# Designing a minibinder for an anti-sigma factor antagonist

The target is an anti-sigma factor antagonist from Solirubrobacter.

Target sequence: MAAIERFSTASRRIGETTHIEVHGELDCSTVPWLEGRMDAVLHDGHGPVVLDLSDLRFMDVSGLRLAVRLKARAQLHGVDLSLMEGPAPVERVFELTGMRPYVPRTARR

Starting binder sequence: MTLKERVRELYKAFRRNRAEGRKEAAEFLLELVENPENEKEVEFVDAFLEFWVKYGIDGLEEFAKWWLENQ

The predicted pose of the binder on its target:
């Protein structure tokens, strides 16, 4: 129960775009759960996908690595994956690692 | 160009000088993220990024050398 609440996802279809909302904390213990969900979405994907980081409370470098790997994997599958900007703690990881130019994020709505 | 050939070019670039190595590393990361050819390249970019973040972009010279020796 408590471990499940550390991390969750929700899926919504908005037009042709699939939005995957990510909640809680993204770290080495929760990355595998997001990766599994996203691999399934990318395998089935027939339209653009948005990975929405705006509701995460926390992300570390393992989350950053996952985001990069998912972006590459999406390209491999011919799926347009975009990453929605996270809150300040999440965006700070991209800034401090110097990875901001290589992993574009769209602004939150 | 094969993944091994690309890694060899990265190593050679660093051996010529740091600036060329850094430029090649940045171009290689973008290529891997935007145009991977297979799942092996996705796995490679994960290790490449891990090393870059942990040891800095200049550490990619040793990463390339190690990687080539372990293929």
């Amino acid at each position: 129960m408590a471990a499940i609440e550390r991390f969750s996802t929700a899926s919504r279809r908005i037009g042709e775009t699939t939005h995957i909302e990510v909640h809680g904390e993204l770290d080495c213990s929760t990355v595998p759960w997001l990766e599994g969900r996203m691999d399934a979405v990318l395998h089935d994907g027939h339209g653009p996908v948005v990975l929405d980081l705006s509701d995460l409370r926390f992300m570390d470098v393992s989350g950053l690595r996952l985001a990069v790997r998912l972006k590459a994997r999406a390209q491999l599958h011919g799926v347009d994956l975009s990453l929605m900007e996270g809150p300040a703690p999440v965006e700070r990881v991209f800034e401090l690692t110097g990875m901001r130019p290589y992993v574009p994020r769209t602004a939150r709505r | 160009m094969t993944l091994k050939e690309r890694v060899r070019e990265l190593y050679k670039a660093f051996r010529r000088n740091r600036a060329e190595g850094r430029k090649e590393a940045a171009e290689f990361l973008l290529e891997l993220v935007e145009n991977p050819e297979n799942e092996k390249e996705v796995e490679f970019v994960d290790a490449f990024l891990e090393f870059w973040v942990k040891y800095g972009i200049d550490g990619l010279e040793e990463f390339a050398k190690w990687w080539l020796e372990n293929q």

Every structure here is a computed model of binder and target together, and every binding outcome is a prediction, not a measurement.

## Helices 2 and 3 and the loop between them

What does A13E/F14L/V33I do to the starting binder, our first parent sequence?

Prediction: The mutant comes out behind. Binder positions 13 and 14, in helix 1, have no stable contact with the target before or after. In helix 2, Val33 rests against the target's Lys71, and the larger isoleucine also reaches target Val68. Meanwhile, binder Leu29 loses its packing against target Tyr102. Adding a contact does not guarantee a better design, although the cost here could also come from helix 1.

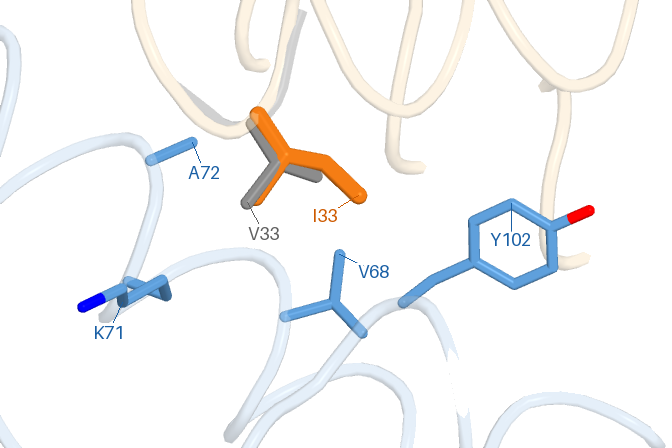
V33I, with the old side chain in gray, the new one in orange, and target Val68, Lys71, Ala72 and Tyr102 in blue. Here and below, any dashes link polar atoms that lie close in one sampled model; the discussion ignores those that don't recur across predictions.

How does N38K/V42Y fare, with a new charge in the loop and an aromatic ring in helix 3?

Prediction: Computed binding goes down sharply. In the parent sequence, Asn38 only grazes target Leu76, while Val42 nestles among target Arg69, Ala72 and Arg73. The mutant cannot be placed reliably on the target, so its contacts are unknown. Tyrosine may be too large for the space valine fills, and lysine may be unwelcome near an arginine-rich surface.

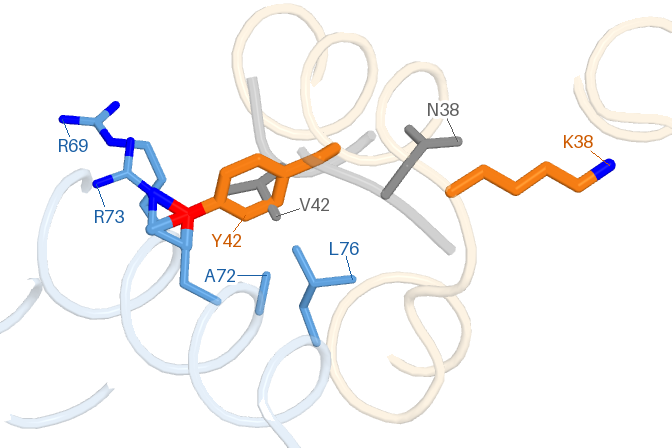
V42Y and N38K beside target Arg69, Ala72, Arg73 and Leu76.

Suppose one side chain shrinks and another grows: what follows from V33A/L49F?

Prediction: This mutant is far inferior by the score. Binder Leu49, in helix 3, lies against target Arg65, Val68 and Met99, but no dependable complex emerges after the mutations. A rigid phenyl ring may fit poorly there, and alanine at binder position 33 may fall short of target Lys71. The pair does not separate these possibilities.

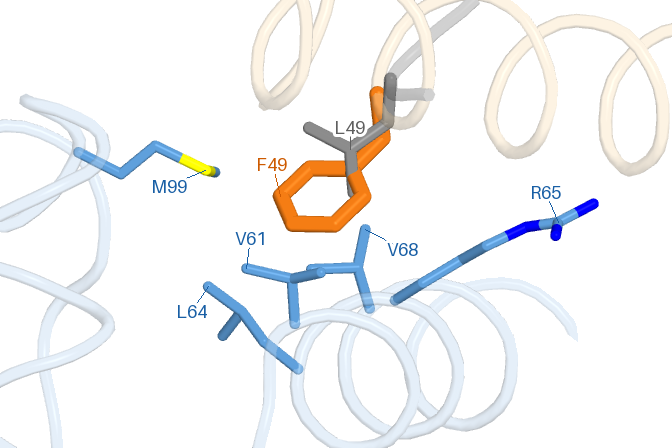
L49F among target Val61, Leu64, Arg65, Val68 and Met99.

What should we expect from L30K/F51W/W52H?

Prediction: Predicted binding is weaker. Binder Trp52 spans target Met99 and Tyr102, whereas the smaller histidine keeps only Met99. In helix 2, Leu30 rests on that same tyrosine, but lysine merely brushes it here, and Ala26 loses its packing there too. Binder position 51 has no lasting contact either way. A looser hold on Tyr102 is a likely cause, though no single mutation can be blamed.

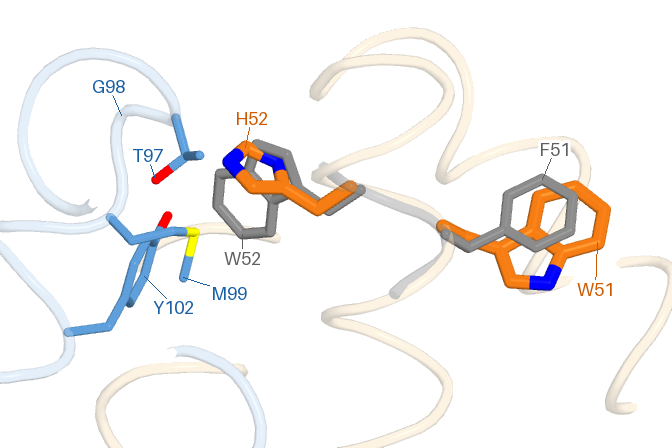
W52H and F51W with target Thr97, Gly98, Met99 and Tyr102.

And what about E34T/L49W?

Prediction: Computed binding is much weaker, and the model finds no convincing placement. Binder Glu34 has a backbone hydrogen bond with target Gln75, and threonine, which is less comfortable in helices, could disturb that geometry. Tryptophan at binder position 49 needs far more room than leucine occupies beside target Val68 and Met99, so crowding is also plausible.

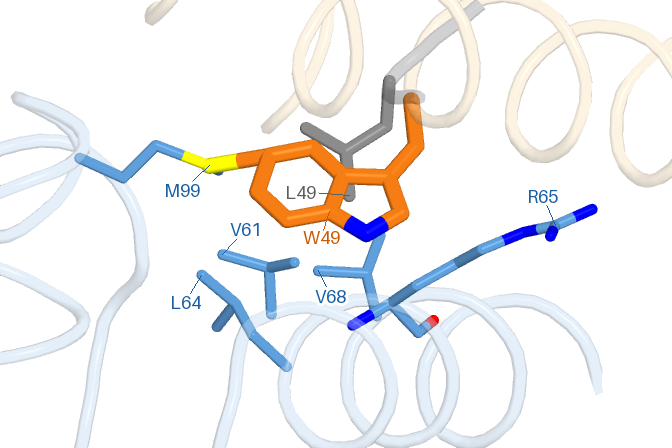
L49W beside target Val61, Leu64, Arg65, Val68 and Met99.

Where does P36M/E37D/E50D land?

Prediction: It comes out far behind, with no trustworthy complex. In the parent's loop, Pro36 sits against target Ala72, Gln75 and Leu76, and Glu37 skims Leu76. Methionine gives up the backbone restraint that proline supplies. In helix 3, Glu50 forms a salt bridge with target Arg65; aspartate keeps the charge but, one carbon shorter, may not reach as well.

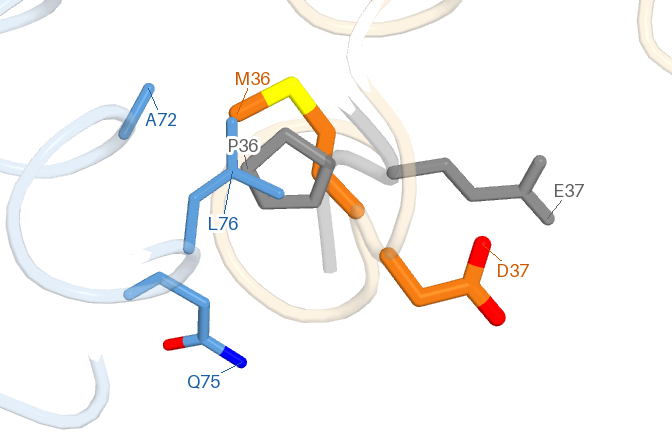
P36M and E37D near target Ala72, Gln75 and Leu76.

## The margins of the site and the face of helix 3

How does the binder respond to K23I/F48Y?

Prediction: Computed binding goes up, and this mutant becomes the parent sequence. Neither position 23 in helix 2 nor position 48 in helix 3 holds a stable target contact, before or after. The differences lie nearby: binder Ala26 trades its packing against target Tyr102 for a backbone hydrogen bond to it, and binder Leu29 now also reaches target Met99. The helices may settle a little differently, but the contacts do not show which mutation is responsible.

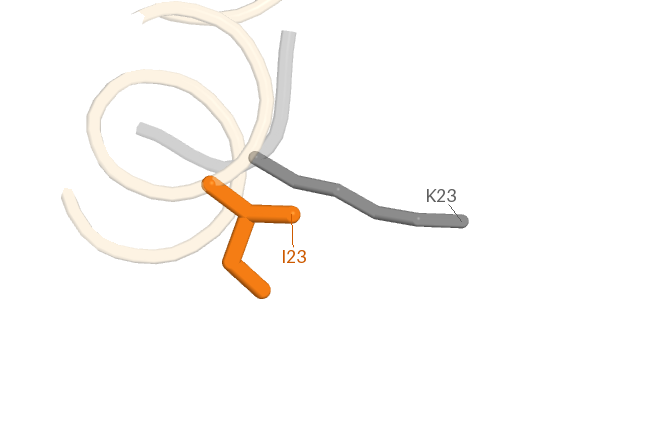
K23I on the binder, with no target residue near enough to draw.

What happens with D46Y/V53T, both in helix 3?

Prediction: The pair is expected to hurt badly, leaving the binder's placement uncertain. Binder Asp46 forms salt bridges with target Arg65 and Arg69, which a neutral tyrosine cannot replace. Binder Val53 lies against target Val61 and Thr97; threonine has a similar shape but brings a hydroxyl into largely nonpolar packing. Either change could be costly.

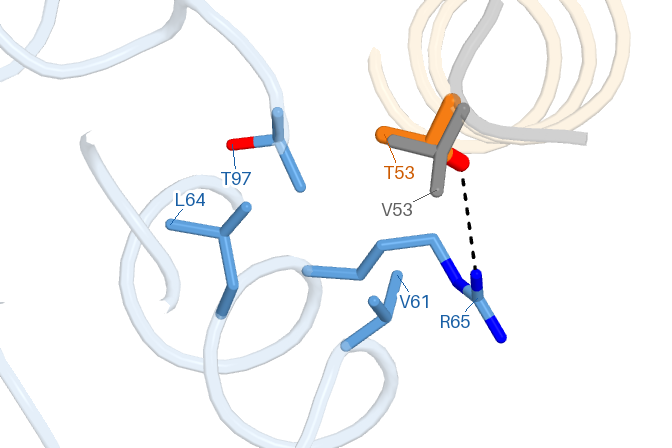
V53T with target Val61, Leu64, Arg65 and Thr97.

Earlier in the same helix, what is the effect of E39V/E43L/V45L?

Prediction: Computed binding drops steeply. Binder Glu39 pairs with target Arg73, but valine loses that salt bridge and only grazes target Leu76. Binder position 43 makes no stable contact either way, and Leu45 brushes target Val68 and Ala72 where valine brushed Val68 alone. Elsewhere in the binder, Val42 lets go of Arg73, Leu30 leaves target Tyr102, and Ala26 returns from hydrogen bonding to packing against that tyrosine. The salt bridge may help position the whole binder.

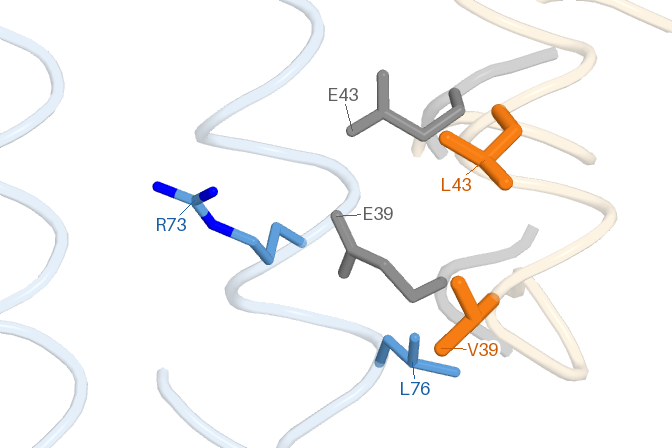
E39V and E43L with target Arg73 and Leu76.

## Around target Val68, Met99 and Tyr102

What do you expect of L29Y/P36L/E37A?

Prediction: Predicted binding is far weaker, and the new contacts cannot be read reliably. Binder Leu29 fits against target Met99 and Tyr102, where tyrosine may be too bulky. The loop again loses Pro36, which lies against target Ala72, Gln75 and Leu76, along with the glutamate that skims Leu76. Leucine is nonpolar too, but may not hold the loop's shape.

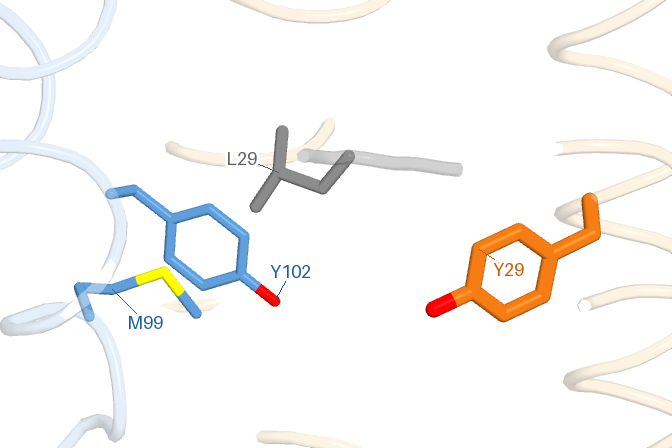
L29Y, overlaid on the parent's pose, with target Met99 and Tyr102.

Which way does A26M/E34Q/L49F go?

Prediction: It falls far behind, with no credible placement. Binder Ala26 and Glu34 make backbone hydrogen bonds to target Tyr102 and Gln75, respectively. Such bonds can survive a side-chain swap, but a long methionine might obstruct the close approach. Phenylalanine also replaces binder Leu49 again, possibly crowding target Val68 and Met99.

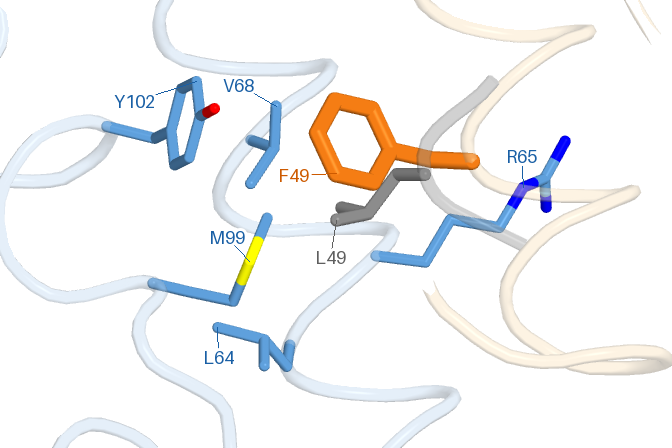
L49F with target Leu64, Arg65, Val68, Met99 and Tyr102.

What if familiar mutations are recombined as A13E/V33I/L49F?

Prediction: The combination is far inferior by the score, and its complex is unreliable. Binder Ala13 has no stable contact, while Val33 meets target Lys71 and Leu49 meets target Arg65, Val68 and Met99. The first mutant carried A13E/V33I and still had a defined interface, so suspicion falls on L49F, although the backgrounds differ.

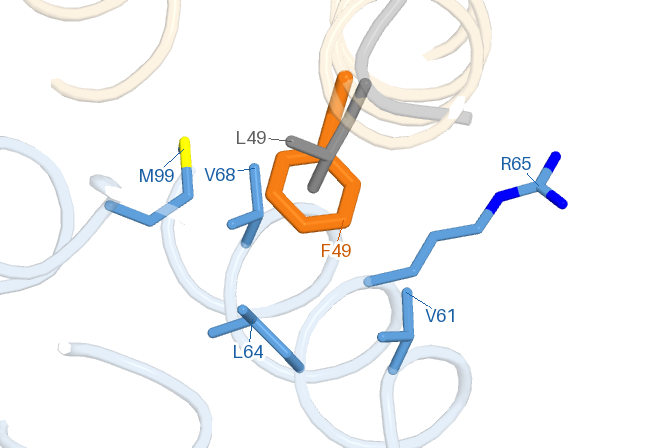
L49F next to target Val61, Leu64, Arg65, Val68 and Met99.

How does L30F/N38A/E50K compare with the parent sequence?

Prediction: Computed binding goes down a long way, and no clear arrangement is found. Replacing binder Glu50 with lysine puts a positive charge where the salt bridge to target Arg65 was, making repulsion a reasonable explanation. Enlarging binder Leu30 against target Tyr102, or trimming binder Asn38 beside target Leu76, may contribute.

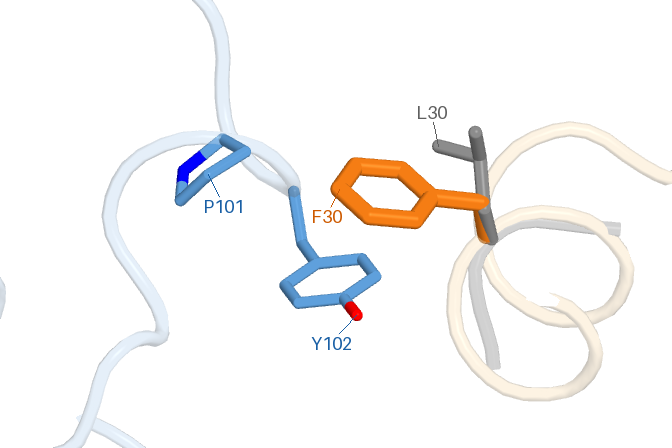
L30F, overlaid on the parent's pose, with target Pro101 and Tyr102.

Each mutation in V33L/E50D/W52F stays within its chemical class, so what results?

Prediction: Predicted binding is much weaker, without a dependable complex. Leucine changes the shape presented to target Lys71, aspartate shortens the reach toward target Arg65, and phenylalanine offers target Met99 less surface than tryptophan. Size and shape seem to matter even when the chemistry is conserved.

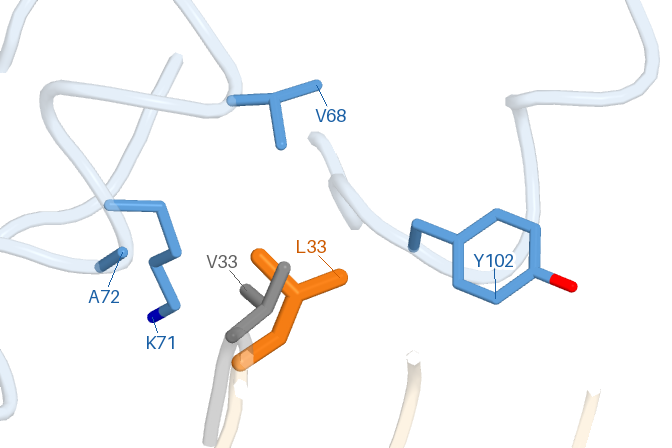
V33L beside target Val68, Lys71, Ala72 and Tyr102.

What comes of A26G/L30K/L49V?

Prediction: The mutant comes out ahead and becomes the parent sequence. Binder Gly26 keeps the backbone hydrogen bond to target Tyr102. Binder Lys30 rests against that tyrosine as leucine did, probably through its hydrocarbon stem, though it only brushed it alongside F51W/W52H. Binder Val49 keeps target Val68 and Met99 but no longer presses on Arg65. Relief of crowding would fit the poor showing of aromatic rings at position 49, but these mutations are not tested separately, and none gains a contact that explains the result.

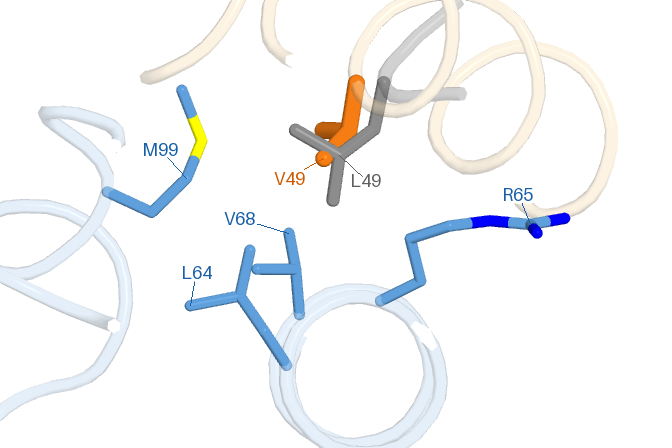
L49V among target Leu64, Arg65, Val68 and Met99.

And how does V33H/P36M/V45Y fare?

Prediction: These mutations are expected to hurt greatly, and the binder finds no reliable position. Histidine puts a polar ring where binder Val33 meets target Lys71, and methionine replaces the proline beside target Ala72, Gln75 and Leu76. Binder Val45 only grazes target Val68, but that need not mean there is room for tyrosine.

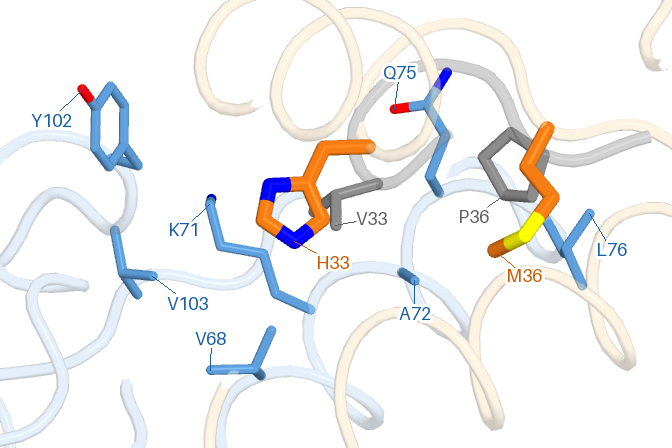
V33H and P36M with target Val68, Lys71, Ala72, Gln75, Leu76, Tyr102 and Val103.

## The whole interface

The best design carries K23I/A26G/L30K/F48Y/L49V. Its predicted binding is far stronger than the starting binder's, and its interface is modelled with confidence.

Final binder sequence: MTLKERVRELYKAFRRNRAEGRIEAGEFLKELVENPENEKEVEFVDAYVEFWVKYGIDGLEEFAKWWLENQ

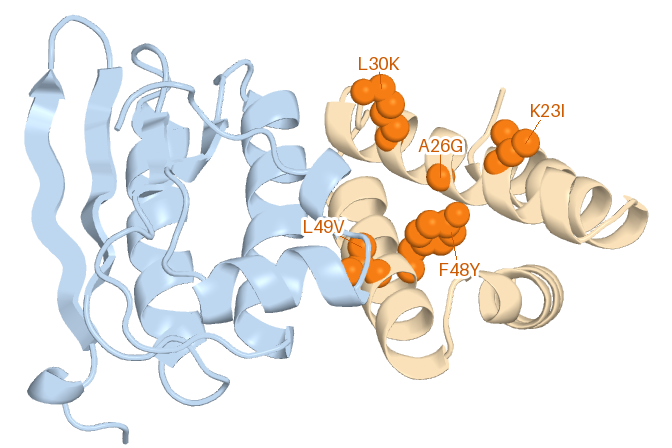
The final complex, with the target in pale blue, the binder in pale orange, and side chains that differ from the start as orange spheres.

So what does this target want? The predictions favor acidic binder residues facing its arginines: Glu39 for Arg73, Asp46 for Arg65 and Arg69, and Glu50 for Arg65. Around them, they favor compact nonpolar side chains, with valines at binder positions 33, 42, 49 and 53 and proline at 36. Binder Leu29 and Trp52 cover target Met99 and Tyr102, with binder Lys30 also against the tyrosine, while binder Gly26 and Glu34 make backbone hydrogen bonds to target Tyr102 and Gln75.

The predictions disfavor mutants that put aromatic rings at binder positions 42, 45 or 49, replace Pro36, shrink Trp52, or remove, shorten or reverse the salt-bridging acids. Because every mutant combines several mutations, each of these preferences remains an inference.